Student: A tyrosine on one of the target's strands catches my eye, in a site ringed by charged residues. The target is a thioesterase domain-containing protein: MIFPANLTLDTLNNLGKGSMTDFLDIKFTKIGEDYLEATMPVDSRTKQPLGLLHGGANIVLAETLGSVAATCLVDHQKQYCVGLEINANHLKSVKAGYVTGITKPIHIGKKTQVWEIKIYTDQKELSCISRITMAVIDKK

The starting nanobody, numbered sequentially rather than by an antibody scheme, is: QVQLVESGGGLVRTGGSLRLSCAASGSTSSLPPIKWYRQAPGLQREWIATIISRDRIYYASSVEGRFTGSRENEETVYLYLNNLEPEDTAVYYCEVWLPAEDTSYWGQGTQVTVSS

In silico complex, binder last:
């Protein structure tokens, strides 16, 4: 288990209260040994003008997963994490329902972390793959 | 490893109601979205509802307005079946998919029979 032993889904889901995460109804649903899992709805909040899930919404889900996971691995009394770079390939369109994202670590360093995010349709099909680099910043 | 147990099925008259439950064990923190399916004899299994949270529940058009889902806690969901018709006769299953394992877990099902 790479995450703190006292980490709960309530803690994770309360992090986003009053923010974009909350507005888009992104919900964390599982804390694994080395991964986090979250869902995001496909509705008017996340669709592009032609009625398909916006690629940018996928990226918001991916960013949320990677940044929260990275933050869980640092002492936030002394450090915080910020995104440096994210990339994504959108592999399937999604018209309704919800998507599920999973983030796993590629690299956990003192100054940087790299996380992979895979996003699946509610039919269990891979719809997006993403990678995010997080900077670990000391608080002053 | 997740184990699922459905319950609450039975025999009911047309227009009646039932409450099904799906109880999960083996989860350490929370249950992922729980999907409800049904299968009538000789037919393919049909998705009918997905329960993600108390406030986010999706329904198939065939049951929308008649069936209501709820999440009791991290381990238990309910499906309220209202205004039942003989066509609703089926075995009702719940399913959980864990993408990290690429594995679906299914319950053994609960029989619902609607008589005229």
């Amino acid at each position: 288990m790479i995450f703190p032993a006292n980490l709960t889904l309530d803690t994770l889901n309360n992090l986003g209260k009053g923010s974009m995460t909350d507005f888009l109804d992104i919900k964390f649903t599982k804390i694994g040994e080395d991964y986090l899992e979250a869902t995001m709805p496909v509705d008017s909040r996340t669709k592009q003008p032609l009625g398909l899930l916006h690629g940018g919404a996928n990226i918001v889900l991916a960013e949320t997963l990677g940044s929260v996971a990275a933050t869980c691995l640092v002492d936030h009394q002394k450090q915080y994490c910020v995104g440096l770079e994210i990339n994504a390939n959108h592999l399937k369109s999604v018209k309704a329902g919800y998507v599920t994202g999973i983030t796993k670590p590629i690299h956990i360093g003192k100054k940087t972390q790299v996380w992979e995010i895979k996003i699946y349709t509610d039919q269990k099909e891979l719809s997006c793959i993403s990678r995010i680099t997080m900077a670990v910043i000391d608080k002053k | 490893q997740v184990q699922l147990v459905e319950s609450g099925g039975g025999l009911v008259r047309t227009g009646g109601s039932l409450r099904l439950s799906c109880a999960a064990s083996g989860s350490t923190s929370s249950l992922p979205p729980i999907k409800w399916y049904r299968q009538a004899p000789g037919l393919q299994r049909e998705w009918i509802a997905t329960i993600i949270s108390r406030d986010r529940i999706y329904y198939a058009s065939s049951v929308e307005g008649r069936f209501t889902g709820s999440r009791e806690n991290e381990e238990t969901v309910y499906l309220y079946l209202n205004n039942l018709e003989p066509e609703d006769t089926a075995v009702y299953y719940c399913e959980v998919w864990l993408p990290a394992e690429d594995t679906s877990y299914w319950g053994q099902g609960t029989q619902v029979t609607v008589s005229s």

Tutor: That is target Y98, which meets the binder's CDR2 loop. Every structure and outcome here is a computer prediction, with no laboratory measurement behind it.

Student: What does S53->G + L98->E do?

Tutor: Predicted binding is stronger, so both swaps stay. In CDR3, binder L98 merely rests against target K30, whereas glutamate forms a salt bridge, which may outweigh sitting near the target's acidic E37. In CDR2, G53 gives up the serine's contact with target K27.

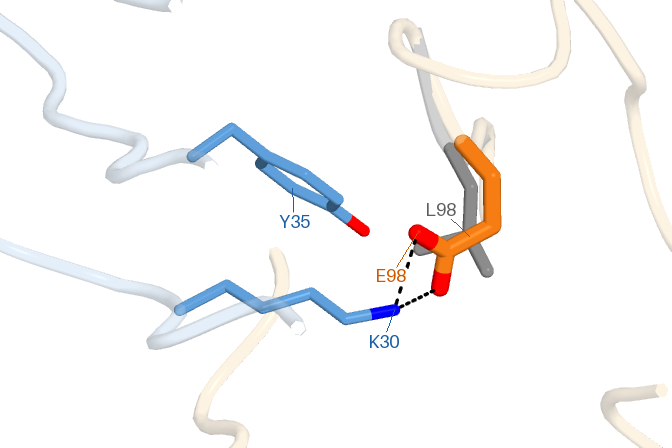
Binder L98->E near target K30 and Y35, with the old side chain gray, the new one orange and target residues blue. Here and below, any dashes link polar atoms that lie close in one sampled model; the discussion ignores those that don't recur across predictions.

Student: Building on that, L31->Y + P99->R + S104->I?

Tutor: This candidate is expected to be a much weaker binder. It has no reliable placement, so its contacts are unknown. The swaps replace a leucine against target L9, a proline against target E37 and Y120, and a serine hydrogen-bonded to target K124.

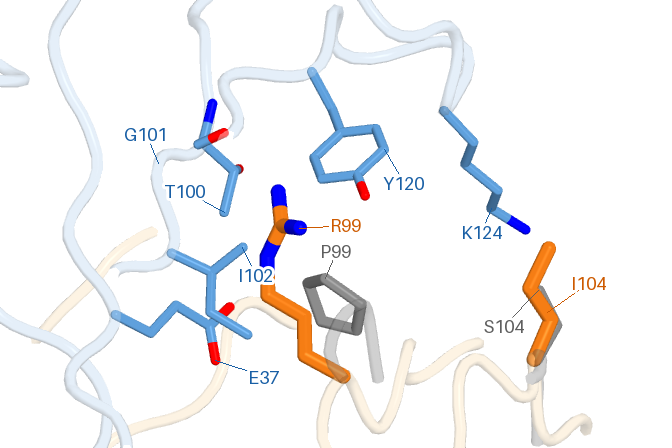
P99->R + S104->I overlaid on the earlier design's pose, with target E37, Y120 and K124.

Student: And S30->G + P32->N + R54->S?

Tutor: These are expected to enhance affinity, and all carry forward. In CDR1, N32 settles against target T29, which proline only grazed, and G30 sheds marginal contacts. S54 forfeits a salt bridge to target D10, while binder R56 regains a hydrogen bond to target D25's backbone. No single swap can take the credit.

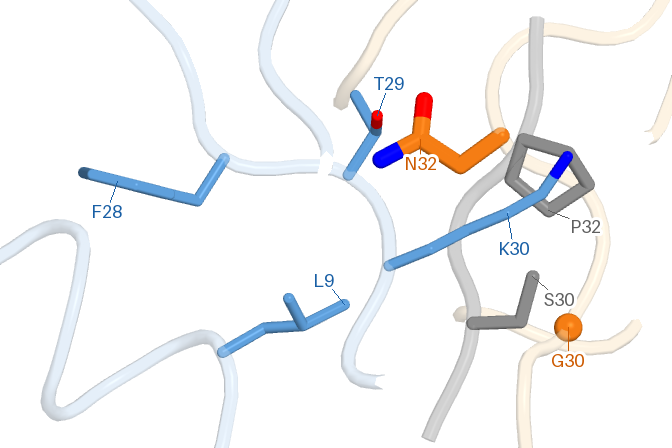
P32->N + S30->G beside target L9, T29 and K30.

Student: How about I52->S + P99->Y?

Tutor: Predicted binding is far weaker. Serine loses the isoleucine's packing on target T39 and Y98. The tyrosine reaches target T100 and I102, but the nanobody shifts and loses contacts elsewhere, so its bulk may fit poorly.

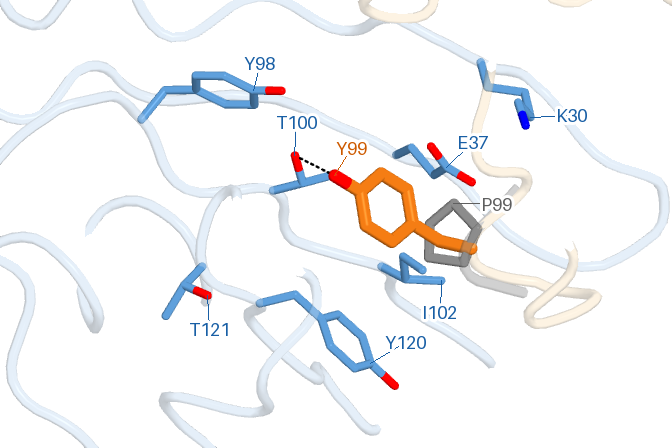
P99->Y among target E37, T100, I102 and Y120.

Student: What about P33->A + Y58->V + W97->F?

Tutor: They are expected to reduce affinity sharply, and no dependable complex emerges. Previously, binder P33 lies against target T29, Y58 against target G97 and Y98, and W97 against target Y120 and K124. Shrinking them together probably removes too much contact surface.

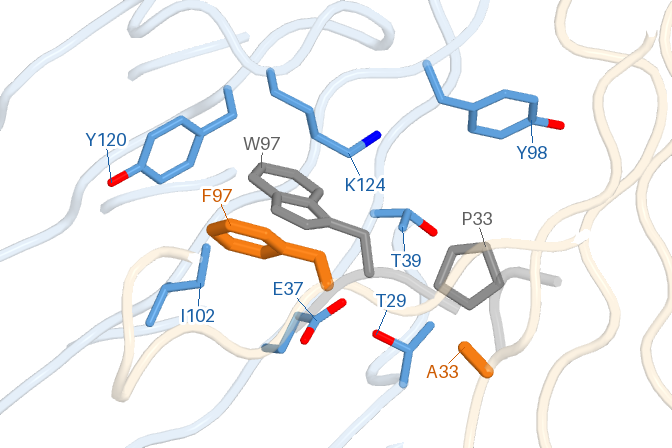
W97->F + P33->A with target T29, Y98, Y120 and K124.

Student: Suppose we take Y58->P + E98->W?

Tutor: Expect a much weaker binder. Proline loses both the tyrosine's packing and its hydrogen bond to target G97's backbone. Tryptophan still touches target K30 but cannot form a salt bridge.

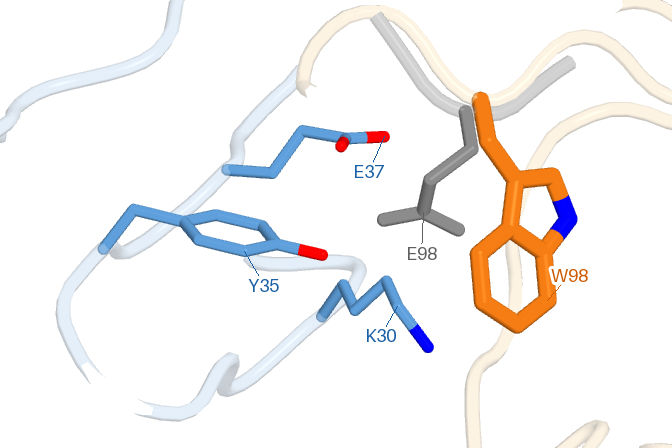
Binder E98->W near target K30, Y35 and E37.

Student: And R56->H + E98->Y + P99->H?

Tutor: Predicted binding is far weaker, with no trustworthy pose. In the best design so far, CDR2's R56 pairs with target D25, hydrogen-bonds to T39 and lies against P41. Shorter, mostly neutral histidine probably cannot match that, though the glutamate facing target K30 and the packed proline also disappear.

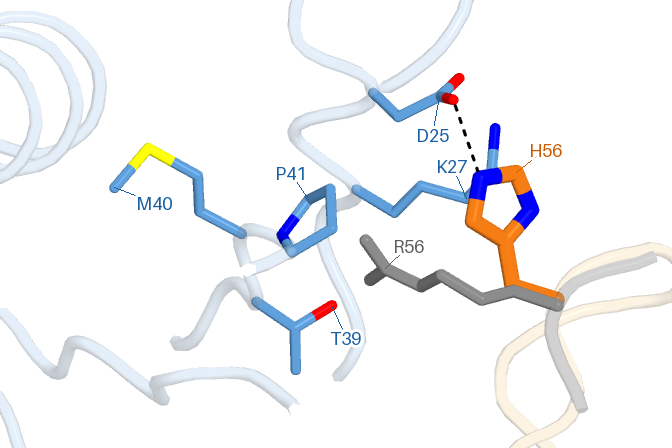
R56->H near target D25, T39 and P41.

Student: What comes of N32->Q + E95->W?

Tutor: Predicted binding is essentially unchanged, and neither swap is kept. Glutamine preserves the contact with target T29. In CDR3, tryptophan lies against target K124 in place of glutamate's salt bridge. That packing, with new contacts from binder L31, may compensate.

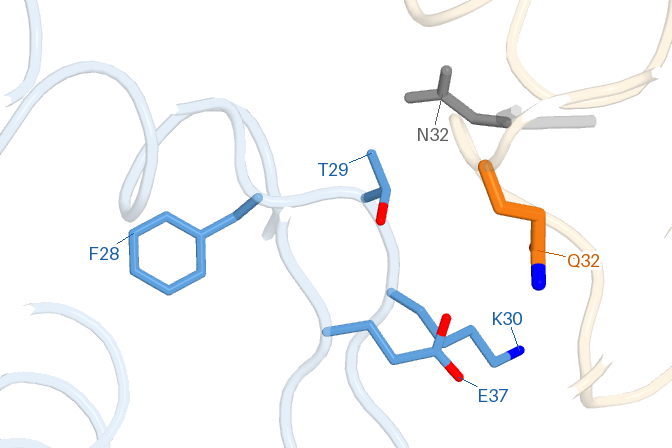
N32->Q beside target T29, K30 and E37.

Student: Then R56->F + E95->Y?

Tutor: This pair is expected to reduce affinity greatly. Phenylalanine touches target D25 but offers neither charge nor side-chain hydrogen bonds, and tyrosine only brushes target K124. Since position 95 can accommodate tryptophan, the missing arginine is my main suspect.

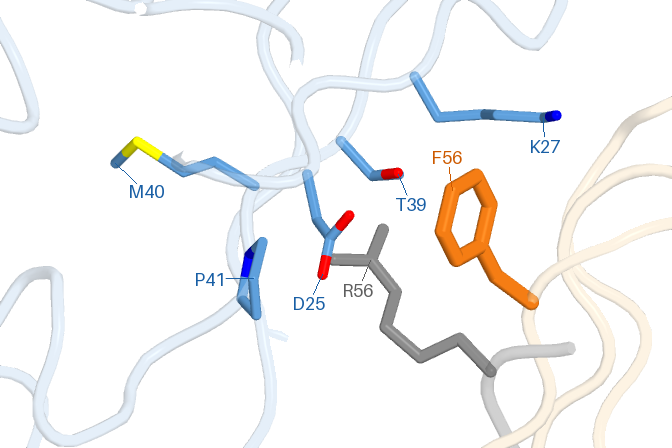
R56->F near target D25, T39 and P41.

Student: How does R56->P + Y58->F + S104->T fare?

Tutor: It is expected to be a far weaker binder, and its position on the target is uncertain. Threonine keeps a hydroxyl, but phenylalanine lacks the one that likely bonds to target G97, and proline removes the charge facing target D25.

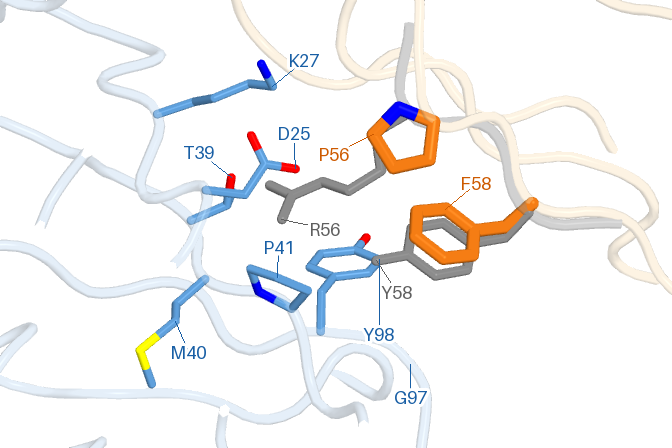
R56->P + Y58->F overlaid on the earlier design's pose, with target D25, G97 and Y98.

Student: What about I52->T + S104->D?

Tutor: Predicted binding is stronger, making this the best design so far. In CDR3, aspartate turns a hydrogen bond with target K124 into a salt bridge, a plausible source of the gain. T52 lets go of target T39 but stays against Y98. Binder L31 also gains packing on target L9 and a backbone hydrogen bond with T29.

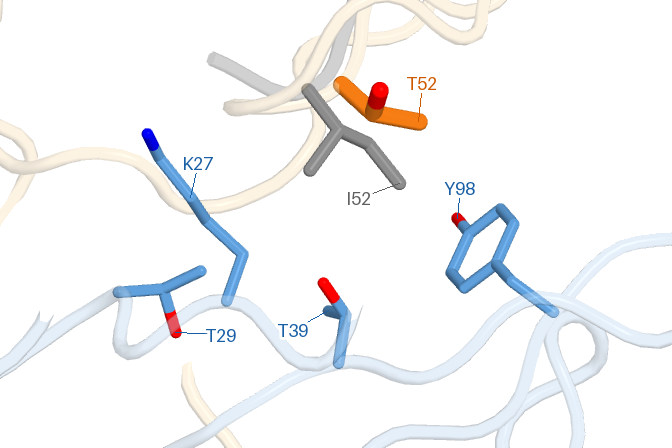
I52->T beside target T39 and Y98.

Student: From there, R56->P + Y58->V?

Tutor: The swaps are expected to reduce affinity steeply. Arginine's salt bridges, now to target D25 and D43, vanish along with tyrosine's hold on target G97 and Y98. Neither replacement keeps a lasting contact.

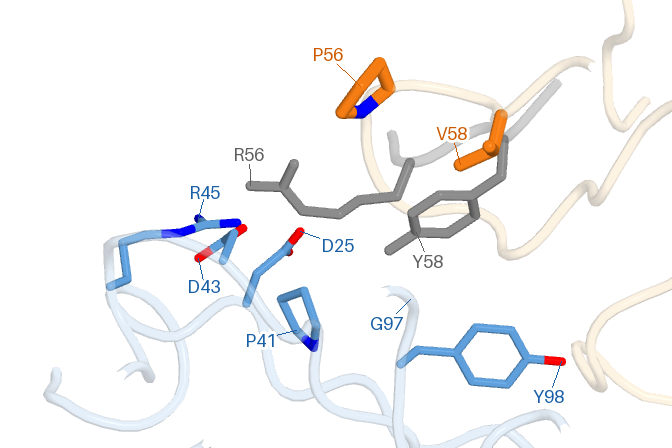
R56->P + Y58->V with target D25, D43, G97 and Y98.

Student: And S29->F + E98->L + D104->T?

Tutor: Predicted binding stays about level, so these are not adopted. Binder F29 only skims the target, as serine did. Threonine retains a hydrogen bond to target K124. Binder E98 no longer bridges to target K30 here, so leucine may cost little while removing repulsion from target E37.

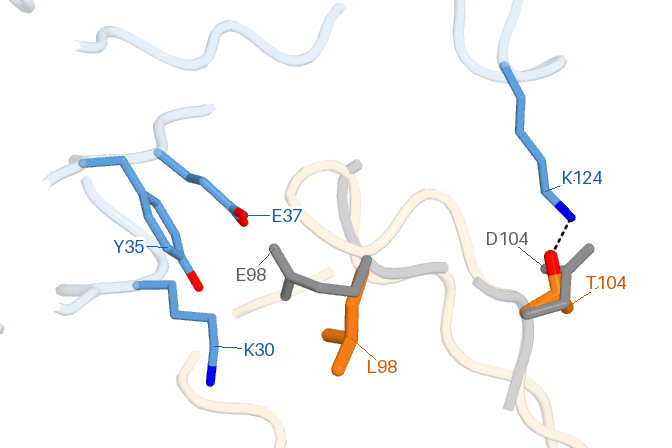
Binder E98->L + D104->T near target K30, E37 and K124.

Student: What happens with L31->I + E95->W + E98->F?

Tutor: The result is expected to be a much weaker binder. Isoleucine keeps the backbone bond to target T29 but trades L9 for K27. Tryptophan again packs against target K124, and phenylalanine hardly reaches K30. E95->W is tolerated in an earlier candidate, which points tentatively to the other swaps.

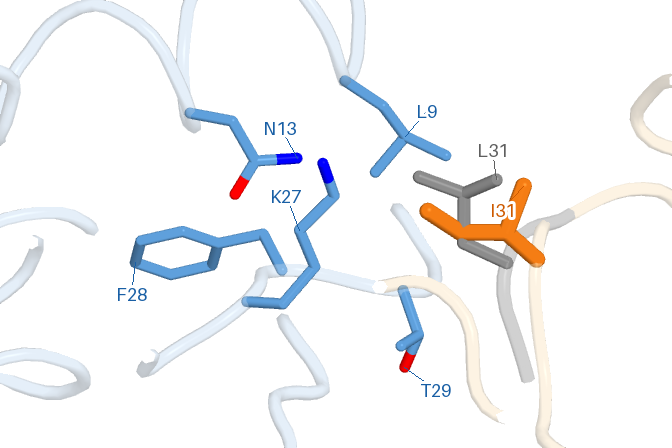
L31->I among target L9, K27 and T29.

Student: And P33->I + G53->A + E95->D?

Tutor: Predicted binding is far weaker. Isoleucine preserves proline's packing on target T39 and Y98, and alanine adds packing on target K27. Aspartate, however, loses target K124, perhaps because it is shorter than glutamate. CDR1 also loses contacts, so the cause remains unsettled.

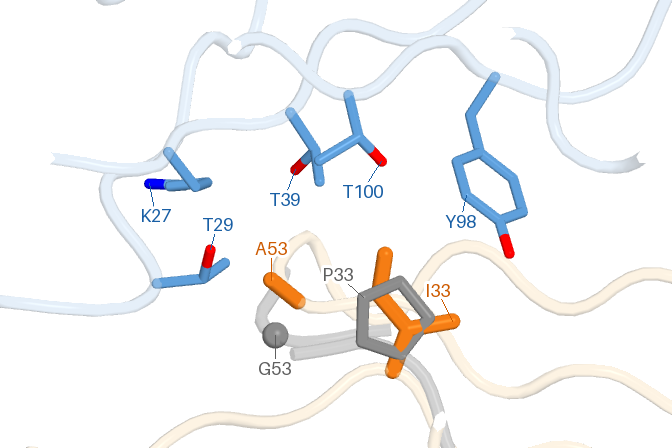
P33->I + G53->A near target K27, T39 and Y98.

Student: Which design comes out best overall?

Tutor: The one carrying S30->G + P32->N + I52->T + S53->G + R54->S + L98->E + S104->D. It has a confidently modelled interface and is expected to be a much stronger binder than the start: QVQLVESGGGLVRTGGSLRLSCAASGSTSGLNPIKWYRQAPGLQREWIATITGSDRIYYASSVEGRFTGSRENEETVYLYLNNLEPEDTAVYYCEVWEPAEDTDYWGQGTQVTVSS

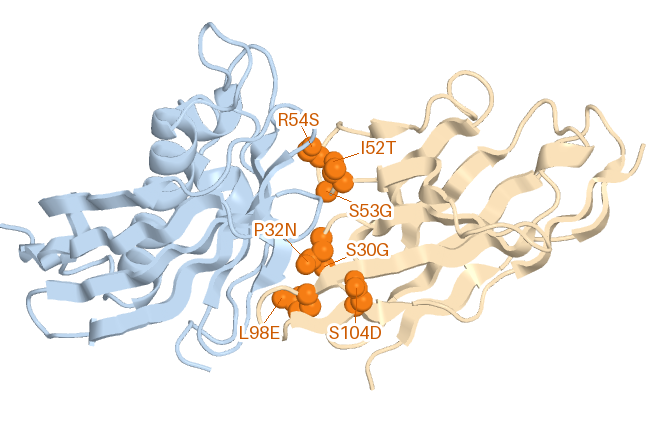
The final complex, with the target pale blue, the binder pale orange and side chains that differ from the start as orange spheres.

Student: So what does this target want?

Tutor: The predictions favor a long, positive arginine at binder 56 for target D25 and D43, and tyrosine at 58 to cover target Y98 and bond to G97's backbone. Binder P33, T50 and T52 complete the packing around that target tyrosine. Target K124 suits acidic partners, glutamate at 95 and aspartate at 104, although tryptophan and threonine, respectively, can be tolerated. Binder W97 and P99 lie against target Y120, and L31 supplies hydrophobic contact with target L9.

They argue against replacing binder R56, Y58 or P99, putting aromatics at 98, or shortening E95. Because swaps always come in groups, each of these preferences is an inference.